# Antibody Fv variants against UPF0122 protein STABA_v1c08540

Target, UPF0122 protein STABA_v1c08540 from Entomoplasmatales: MSNINKNEEISSLYDYYKELLTEKQKEYFELYYFEDLTFQEIGEQLGISKNAVFDSINKTINNLKDFENKLHIKEKNDFIKQQIDNFKESKINIEVLIRNIEEEI

Starting antibody Fv: VH: QITLKESGPTLVKPTQTLTLTCSFSGFPLTTKSVAVGWIRQPPGKALEWLALIFGDDYKTHTTSLKTRLTISKDTSKNQVVLTMTNMDPVDTATYYCARLTRLSLPPSKALDIWGQGTTVTVSS VL: ELVLTQPPSVSAAPGQKVTISCSGSSSDDKLNKVSWYQQLPGTAPKLLIYDDDQRPSGIPDRFSGSKSGTSATLGITGLQTGDEADYYCGTVDFNRVVWVFGGGTELTVL

Predicted complex (target, then binder):
Amino acid sequence: MSNINKNEEISSLYDYYKELLTEKQKEYFELYYFEDLTFQEIGEQLGISKNAVFDSINKTINNLKDFENKLHIKEKNDFIKQQIDNFKESKINIEVLIRNIEEEI
Amino acid sequence: QITLKESGPTLVKPTQTLTLTCSFSGFPLTTKSVAVGWIRQPPGKALEWLALIFGDDYKTHTTSLKTRLTISKDTSKNQVVLTMTNMDPVDTATYYCARLTRLSLPPSKALDIWGQGTTVTVSS
Amino acid sequence: ELVLTQPPSVSAAPGQKVTISCSGSSSDDKLNKVSWYQQLPGTAPKLLIYDDDQRPSGIPDRFSGSKSGTSATLGITGLQTGDEADYYCGTVDFNRVVWVFGGGTELTVL
Repeated sequence: MSNINKNEEISSLYDYYKELLTEKQKEYFELYYFEDLTFQEIGEQLGISKNAVFDSINKTINNLKDFENKLHIKEKNDFIKQQIDNFKESKINIEVLIRNIEEEI
Repeated sequence: QITLKESGPTLVKPTQTLTLTCSFSGFPLTTKSVAVGWIRQPPGKALEWLALIFGDDYKTHTTSLKTRLTISKDTSKNQVVLTMTNMDPVDTATYYCARLTRLSLPPSKALDIWGQGTTVTVSS
Repeated sequence: ELVLTQPPSVSAAPGQKVTISCSGSSSDDKLNKVSWYQQLPGTAPKLLIYDDDQRPSGIPDRFSGSKSGTSATLGITGLQTGDEADYYCGTVDFNRVVWVFGGGTELTVL
């Protein structure tokens, strides 16, 4: 299910980085990923070609991946959450929790 | 240039205490993001991690040898010292020190630079 | 407690491709980033791959790494007789702040 897995990953990156995108990039992305419109439907709604919509969404996806590849905010937060969950499950003690989190902040 | 070099006795008798020194240069051992570790390899066998010491003096040891191992550092001399008590012929191995460091963004650590190793024989 | 499992040996002919697996046994957790080490006969290990798939400077691109779920894979293409070595995977177990090695894989180039 590569499209489904890719969409979940991309949607997560969007939540972290959407404020670095233009308003048009956000609009086109949300219509496609969250409203489930086709490129043709988005183009019809906004008065532009479906190729322009496709190009914008691809550029947005590449920007999101580039942001994460440089900033790693999602990866750091996923690790921190895992440490907190491990502590709640008694897999690590407070000293280890603090140590692992402090290295990442 | 980053280097690590192991030194110590090449022959010890059973029940004696082994003390090995890792002399390193080219990096500081002062922060929690960098550690020096000890690894051994009995002849013809797999690598076995023994202990780590981090720049903030946090220490961990392999569970099976924890009561026999002590690890310490002398930052002024750029040295890490491993002490292993009650040596036995099964402890005959090549002993390596290596640097554990963060090579890229979190959460990532690797043993990136290794010493050449020192062979220790435990025999009567 | 995390255990990394590798096949004891693999073999392939010169010029061919081989893969070496490294499987984590600590069931429910995602495997942390893996590094790979090459130990040529009579020498100290050296870092071959870090962060699952990154090569240090000086390592040729015929060495590659990947990770999916709890399994990591080292790939070697264009096999050469000089690639005969023991290969180890390793990672940090952040729950115990310890290092873990796999059991090692002996590569034979026939």

The site was mostly helical. It combined acidic residues (Glu75, Glu102, Glu103, Glu104), nonpolar ones (Phe79, Ile92, Val96) and the basic Arg99. Binder residues carry the prefix H: or L: for the heavy or light chain and are numbered sequentially along each; target residues have no prefix. All structures and binding outcomes here were computed predictions, and none was measured in an experiment.

## 1. H:D56S/L:D29S/L:F94G

In the starting Fv, the first working design, H:Asp56 in CDR-H2 formed a salt bridge with Arg99, and L:Asp29 in CDR-L1 grazed Gln82 and Asn86. L:Phe94 in CDR-L3 lay against Phe79 and Asn100, with a backbone hydrogen bond to the latter. When we introduced the three substitutions, what we saw was far looser predicted binding.

No reliable bound arrangement emerged. Losing a charge pair and an aromatic ring could each have been costly, but their effects were not separated.

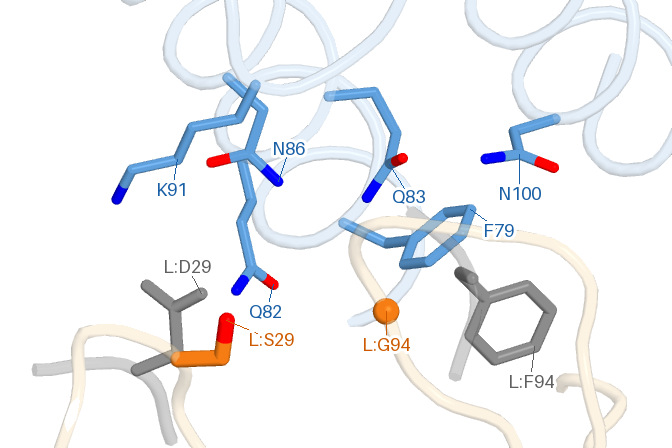
L:F94G and L:D29S laid onto the earlier pose, with old side chains gray, new ones orange, and target residues including Phe79, Asn86 and Asn100 blue. Here and below, any dashes link polar atoms that lie close in one sampled model; the text goes by what most predictions agree on, which may be fewer bonds.

## 2. H:K32V/H:R102K/L:K33Y

All three original residues formed salt bridges: H:Lys32 in CDR-H1 with Glu102, H:Arg102 in CDR-H3 with Glu104, and L:Lys33 in CDR-L1 with Glu75. H:Arg102 also hydrogen-bonded to the Glu103 backbone. For this binder, the combination hindered predicted binding.

H:Lys102 kept both of the arginine's interactions. H:Val32 rested against Glu102, while L:Tyr33 lay against Glu75 and hydrogen-bonded to it. Two glutamates had thus exchanged positive partners for neutral ones, a plausible cost on an acidic surface.

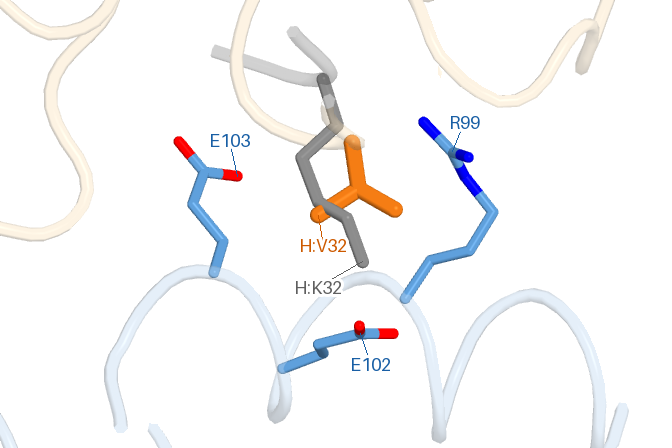
H:K32V with target Arg99, Glu102 and Glu103.

## 3. L:V97A

L:Val97 in CDR-L3 made a nonpolar contact with Val96 of the target. With L:V97A, the modelled binder appeared to bind far less tightly.

The Fv could no longer be placed with confidence. Alanine lacks two of valine's carbons, and the size of the loss suggested that this small hydrophobic contact needed to be well filled.

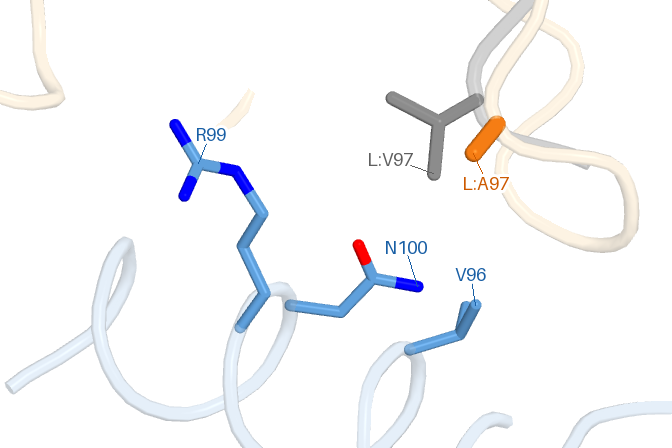
L:V97A with target Val96, Arg99 and Asn100.

## 4. H:Y58N/L:D29E/L:V97T

H:Tyr58 in CDR-H2 lay against Glu95 and Arg99, L:Asp29 brushed Gln82 and Asn86, and L:Val97 met Val96. The thing to know about this set was that it greatly weakened the predicted interaction.

The complex was too uncertain for contacts to be assigned. Asparagine lacks tyrosine's broad ring, and threonine would bring a hydroxyl to a nonpolar contact. Either could have contributed, as could the longer acid at L:29.

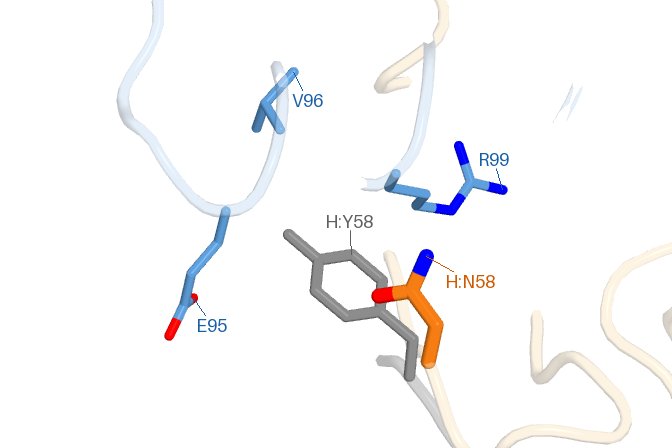
H:Y58N with target Glu95, Val96 and Arg99.

## 5. H:D56W

H:Asp56 paired its carboxylate with Arg99. When we put tryptophan there, predicted binding became much looser.

No dependable pose was found. Tryptophan removes the negative charge and adds considerable bulk. Since the small, neutral serine had also appeared in a much weaker design, the lost salt bridge was the simplest shared explanation, although crowding remained possible here.

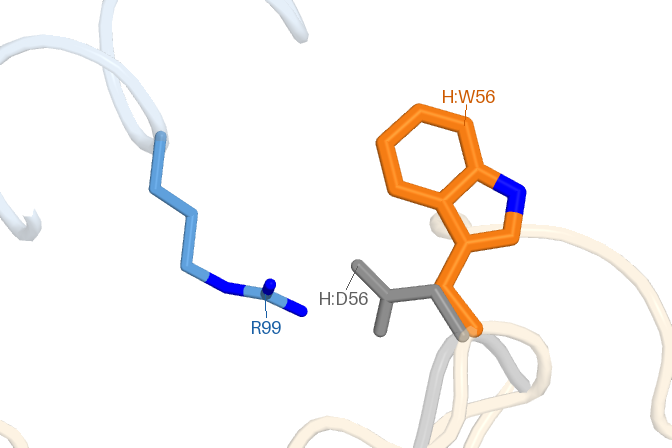
H:D56W laid onto the earlier pose, beside target Arg99.

## 6. H:F54S/L:K33N/L:F94T

H:Phe54 in CDR-H2 rested on Arg99, L:Lys33 paired with Glu75, and L:Phe94 contacted Phe79 and Asn100. For this binder, the three substitutions severely hindered computed binding.

The binding geometry was left unresolved. Small polar residues had replaced two aromatic rings and a charge, probably reducing both buried surface and attraction, though no single substitution could be blamed.

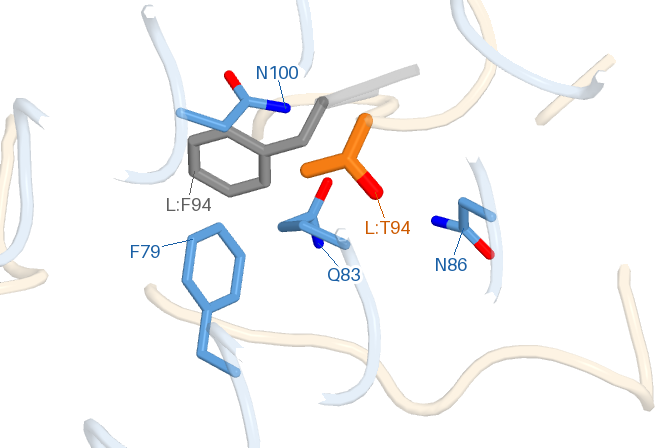
L:F94T with target Phe79, Gln83, Asn86 and Asn100.

## 7. H:K109R

H:Lys109 in CDR-H3 formed a salt bridge with Glu103. With H:K109R, the binder was predicted to hold the target less tightly.

Arginine kept the bridge, and H:Lys32 gained a contact with Glu103, so the contacts did not explain the loss. Preserving the charge was evidently not enough at this position.

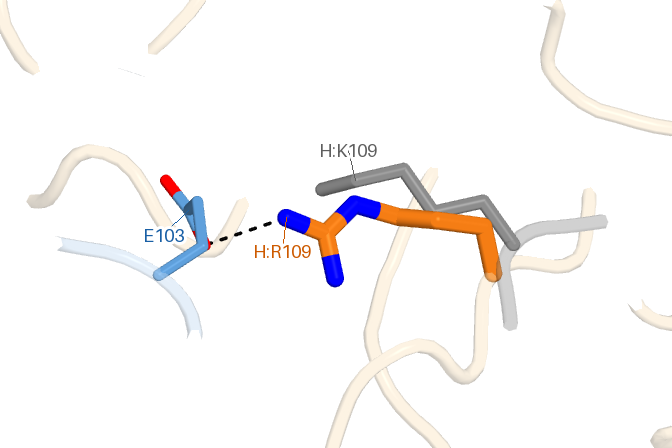
H:K109R with target Glu103.

## 8. L:V92F

L:Val92 in CDR-L3 had no consistent contact with the target. The thing to know about L:V92F was that it strengthened the predicted interaction, and this variant became the working design.

The phenylalanine made no consistent contact either, so any explanation was indirect. The larger side chain may have supported the loop that presented L:Phe94, L:Asn95 and L:Val97.

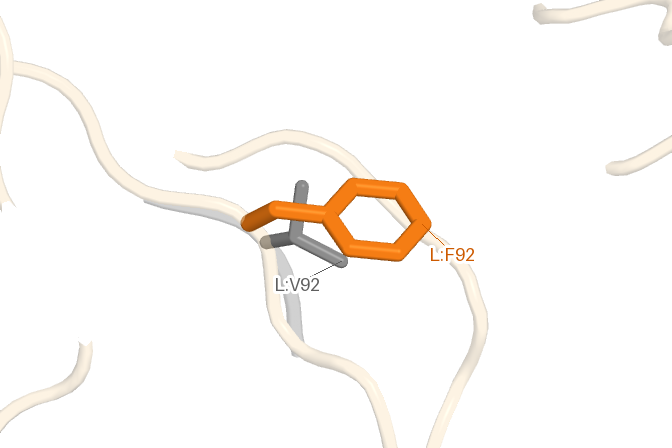
L:V92F, with no target residue near enough to be drawn.

## 9. H:S33K/H:S104G/H:P106R

H:Ser33 in CDR-H1 sat against Glu103. In CDR-H3, H:Ser104 had no lasting target contact and H:Pro106 lay against His72. When we introduced these substitutions, what we saw was tighter predicted binding. All three joined L:V92F in the working design.

H:Arg106 kept the His72 contact, lay along Glu75 and formed a salt bridge with it. H:Lys33 only grazed Glu103, and H:Gly104 found no steady partner. Elsewhere, L:Val97 gained contact with Arg99, and H:Arg102 came near the like-charged Lys76. The new bridge was a plausible source of the gain, perhaps helped by a more flexible loop, but this design did not isolate it.

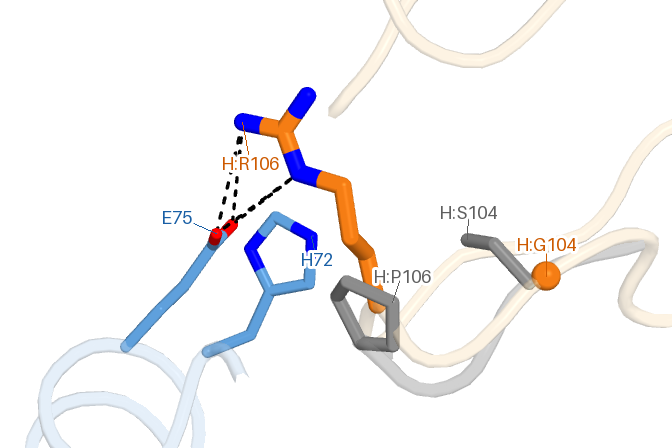
H:P106R and H:S104G with target His72 and Glu75.

## 10. H:K32Q/L:F94I/L:N95V

H:Lys32 paired with Glu102, and L:Phe94 contacted Phe79 and Asn100. Its neighbour L:Asn95 hydrogen-bonded to Asn86 and touched Ile92. For this binder, the set strongly hindered predicted binding.

H:Gln32 contacted Arg99 and hydrogen-bonded to its backbone, giving up the Glu102 bridge. L:Ile94 kept Phe79 but lost Asn100, L:Val95 met Lys91 and Ile92 without bonding to Asn86, and L:Val97 lost Arg99. The new contacts apparently could not make up for several lost polar interactions.

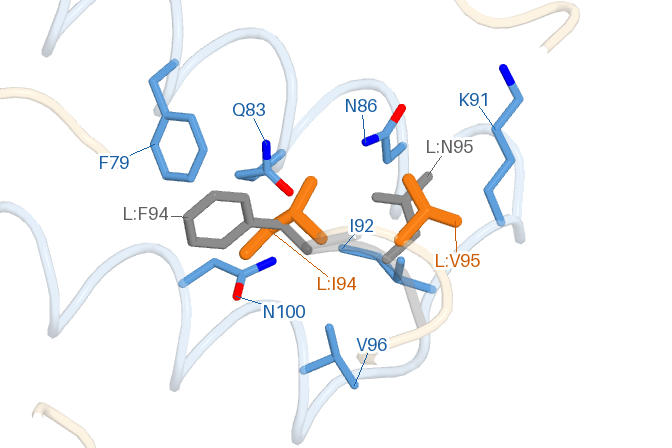
L:F94I and L:N95V with target residues including Phe79, Asn86, Lys91, Ile92 and Asn100.

## 11. H:L105N

H:Leu105 in CDR-H3 made only glancing contacts with Lys70, His72, Lys76 and Glu104. With H:L105N, the modelled binder appeared to bind about as tightly, and the working design kept leucine.

Asparagine formed a hydrogen bond to Lys76. Such a bond competes with water, so it may have been worth little more than the light packing it replaced.

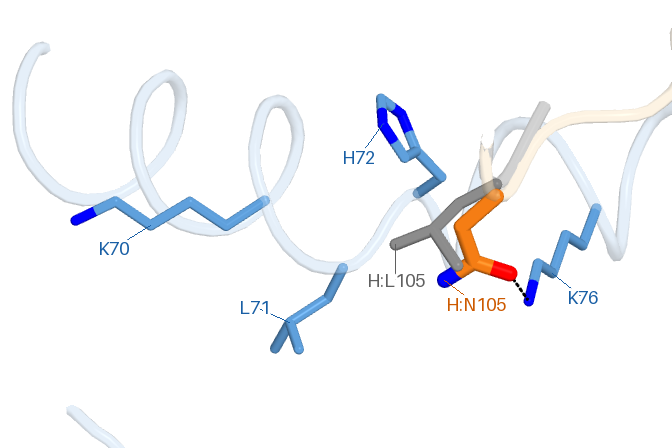
H:L105N with target Lys70, Leu71, His72 and Lys76.

## 12. H:F54Q/H:K109H/L:N95Y

In the working design, H:Phe54 just brushed Arg99, H:Lys109 paired with Glu103, and L:Asn95 engaged Asn86 and Ile92. The thing to know about these substitutions was that they sharply weakened the computed interaction.

No trustworthy placement resulted. Histidine, mostly uncharged at neutral pH, would replace lysine poorly in a salt bridge, and tyrosine may have been too large for the asparagine's place. Neither effect was separated from the loss of the H:Phe54 ring.

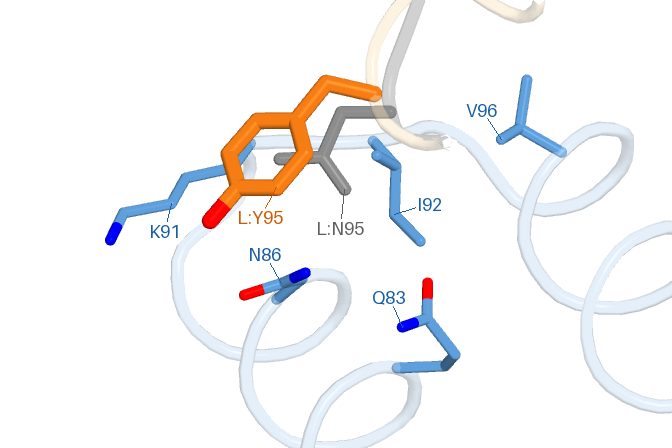
L:N95Y with target residues including Asn86, Lys91 and Ile92.

## 13. H:P107L

H:Pro107 in CDR-H3 nestled against Glu75, Phe79 and Glu104. When we introduced leucine, the prediction showed looser binding.

Leucine touched the same residues, so the contacts alone gave no reason. Proline restricts the backbone and may have held the loop in a shape suited to the site.

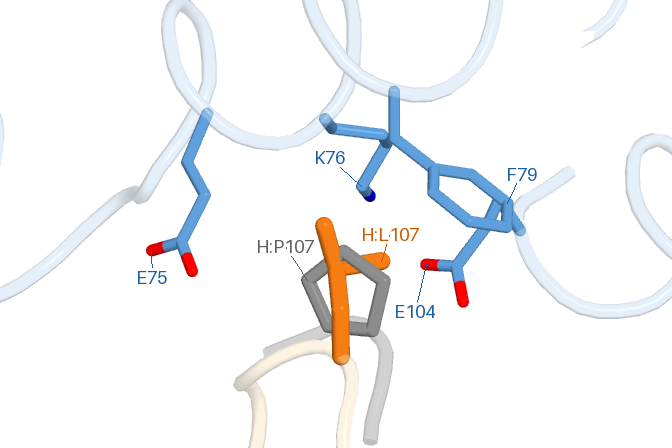
H:P107L with target Glu75, Lys76, Phe79 and Glu104.

## 14. H:K33S

H:Lys33 skimmed Glu103, and this substitution restored the starting serine. For this binder, H:K33S was roughly neutral for predicted binding, and lysine stayed in the working design.

Serine again sat against Glu103. The lysine thus seemed dispensable, which pointed to H:S104G, H:P106R or both as the source of the gain in design 9.

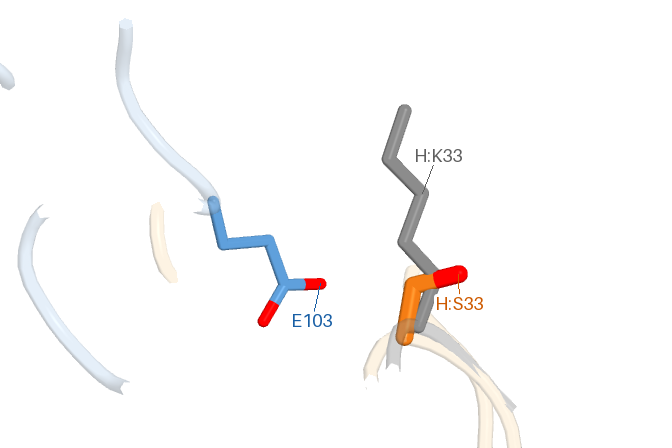
H:K33S with target Glu103.

## 15. H:R102K/H:L105I/H:P107A

H:Arg102 paired with Glu104 near Lys76, H:Leu105 lightly touched His72 and nearby residues, and H:Pro107 met Glu75, Phe79 and Glu104. With these CDR-H3 substitutions, the binder was predicted to bind less tightly.

H:Lys102 kept the bridge and hydrogen-bonded to the Glu103 backbone, while H:Ile105 rested on His72. H:Ala107 retained Phe79 and Glu104 and added a backbone hydrogen bond to the latter, but lost Glu75. A cost from removing the proline would agree with design 13, though alanine was not tried alone.

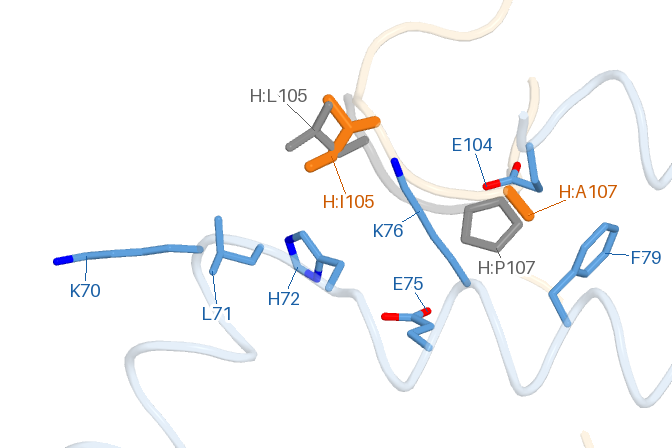
H:L105I and H:P107A with target residues including His72, Glu75, Phe79 and Glu104.

## 16. H:L111F/L:D29N/L:V34I

H:Leu111 in CDR-H3 and L:Val34 in CDR-L1 had no persistent target contacts, and L:Asp29 now grazed Lys91. The thing to know about this set was that it left the predicted interaction essentially alone. It was not carried forward.

None of the new residues engaged the target steadily, consistent with modest changes being tolerated away from the main contacts.

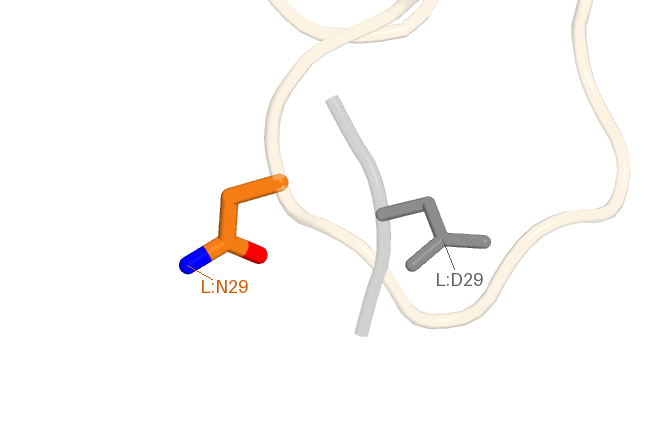
L:D29N, with the old binder laid onto the new pose and no target residue near enough to be drawn.

## 17. H:R102K

H:Arg102 bridged to Glu104 while lying close to the positive Lys76. When we introduced H:R102K alone, what we saw was steady predicted binding, and the working design kept arginine.

Lysine preserved the salt bridge, so either basic residue seemed adequate. This suggested that the losses in designs 2 and 15 came from their other substitutions.

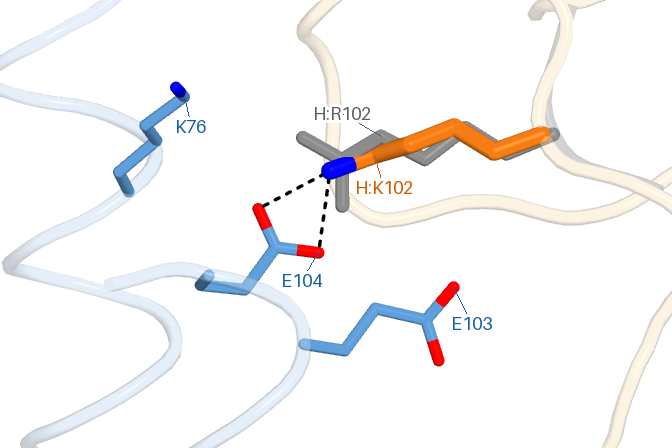
H:R102K with target Lys76, Glu103 and Glu104.

## 18. H:R102N

The charge of H:Arg102 faced both attraction from Glu104 and possible repulsion from Lys76. For this binder, the neutral asparagine hindered predicted binding.

H:Asn102 hydrogen-bonded to Glu103, but the Glu104 bridge was gone. H:Lys32 gained a backbone hydrogen bond to Arg99, and H:Pro107 lost contact with Glu75. Taken with the lysine result, this implied that the salt bridge outweighed any repulsion.

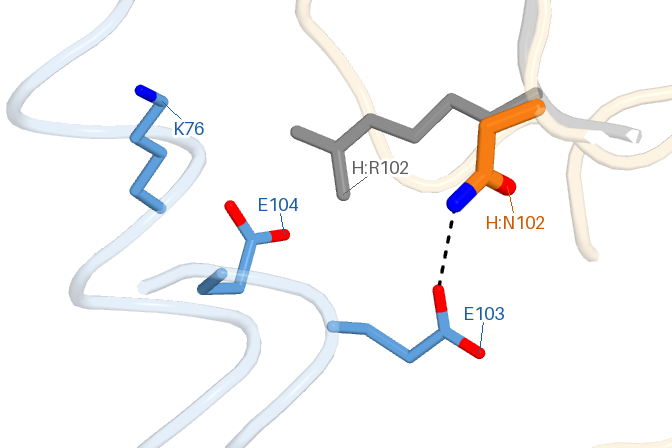
H:R102N with target Lys76, Glu103 and Glu104.

## The resulting Fv and the target's preferences

The best overall was design 9, carrying H:S33K/H:S104G/H:P106R/L:V92F. It was predicted to bind far better than the starting Fv, and its interface was modelled with moderate confidence.

Final sequence: VH: QITLKESGPTLVKPTQTLTLTCSFSGFPLTTKKVAVGWIRQPPGKALEWLALIFGDDYKTHTTSLKTRLTISKDTSKNQVVLTMTNMDPVDTATYYCARLTRLGLRPSKALDIWGQGTTVTVSS VL: ELVLTQPPSVSAAPGQKVTISCSGSSSDDKLNKVSWYQQLPGTAPKLLIYDDDQRPSGIPDRFSGSKSGTSATLGITGLQTGDEADYYCGTFDFNRVVWVFGGGTELTVL

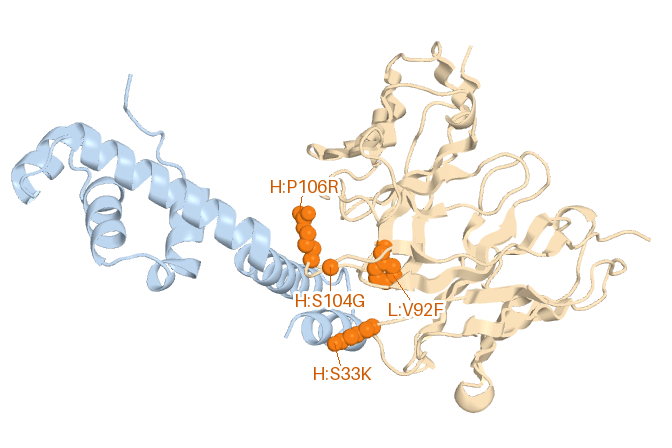
The whole final complex, with the target pale blue, the binder pale orange, and side chains that differ from the start as orange spheres.

The predictions favored positive side chains facing the target's glutamates: H:Lys32 at Glu102, H:Lys109 at Glu103, H:Arg102 at Glu104, and H:Arg106 and L:Lys33 at Glu75. Lysine or arginine served at H:102, whereas H:109 did better with lysine. Arg99 was matched by the acidic H:Asp56, with H:Tyr58 alongside.

They also favored close packing around Phe79 and Val96. Single substitutions supported valine at L:97, proline at H:107 and, without direct contact, phenylalanine at L:92. The case for aromatic L:Phe94 and hydrogen-bonding L:Asn95 came only from combined substitutions, as did that for H:Lys32, H:Tyr58, H:Arg106 and L:Lys33. H:33 and H:105 allowed some variation.

The changes to avoid, by these predictions, were neutralizing the salt bridges, putting tryptophan at H:56, shrinking the nonpolar CDR-L3 contacts and replacing H:Pro107.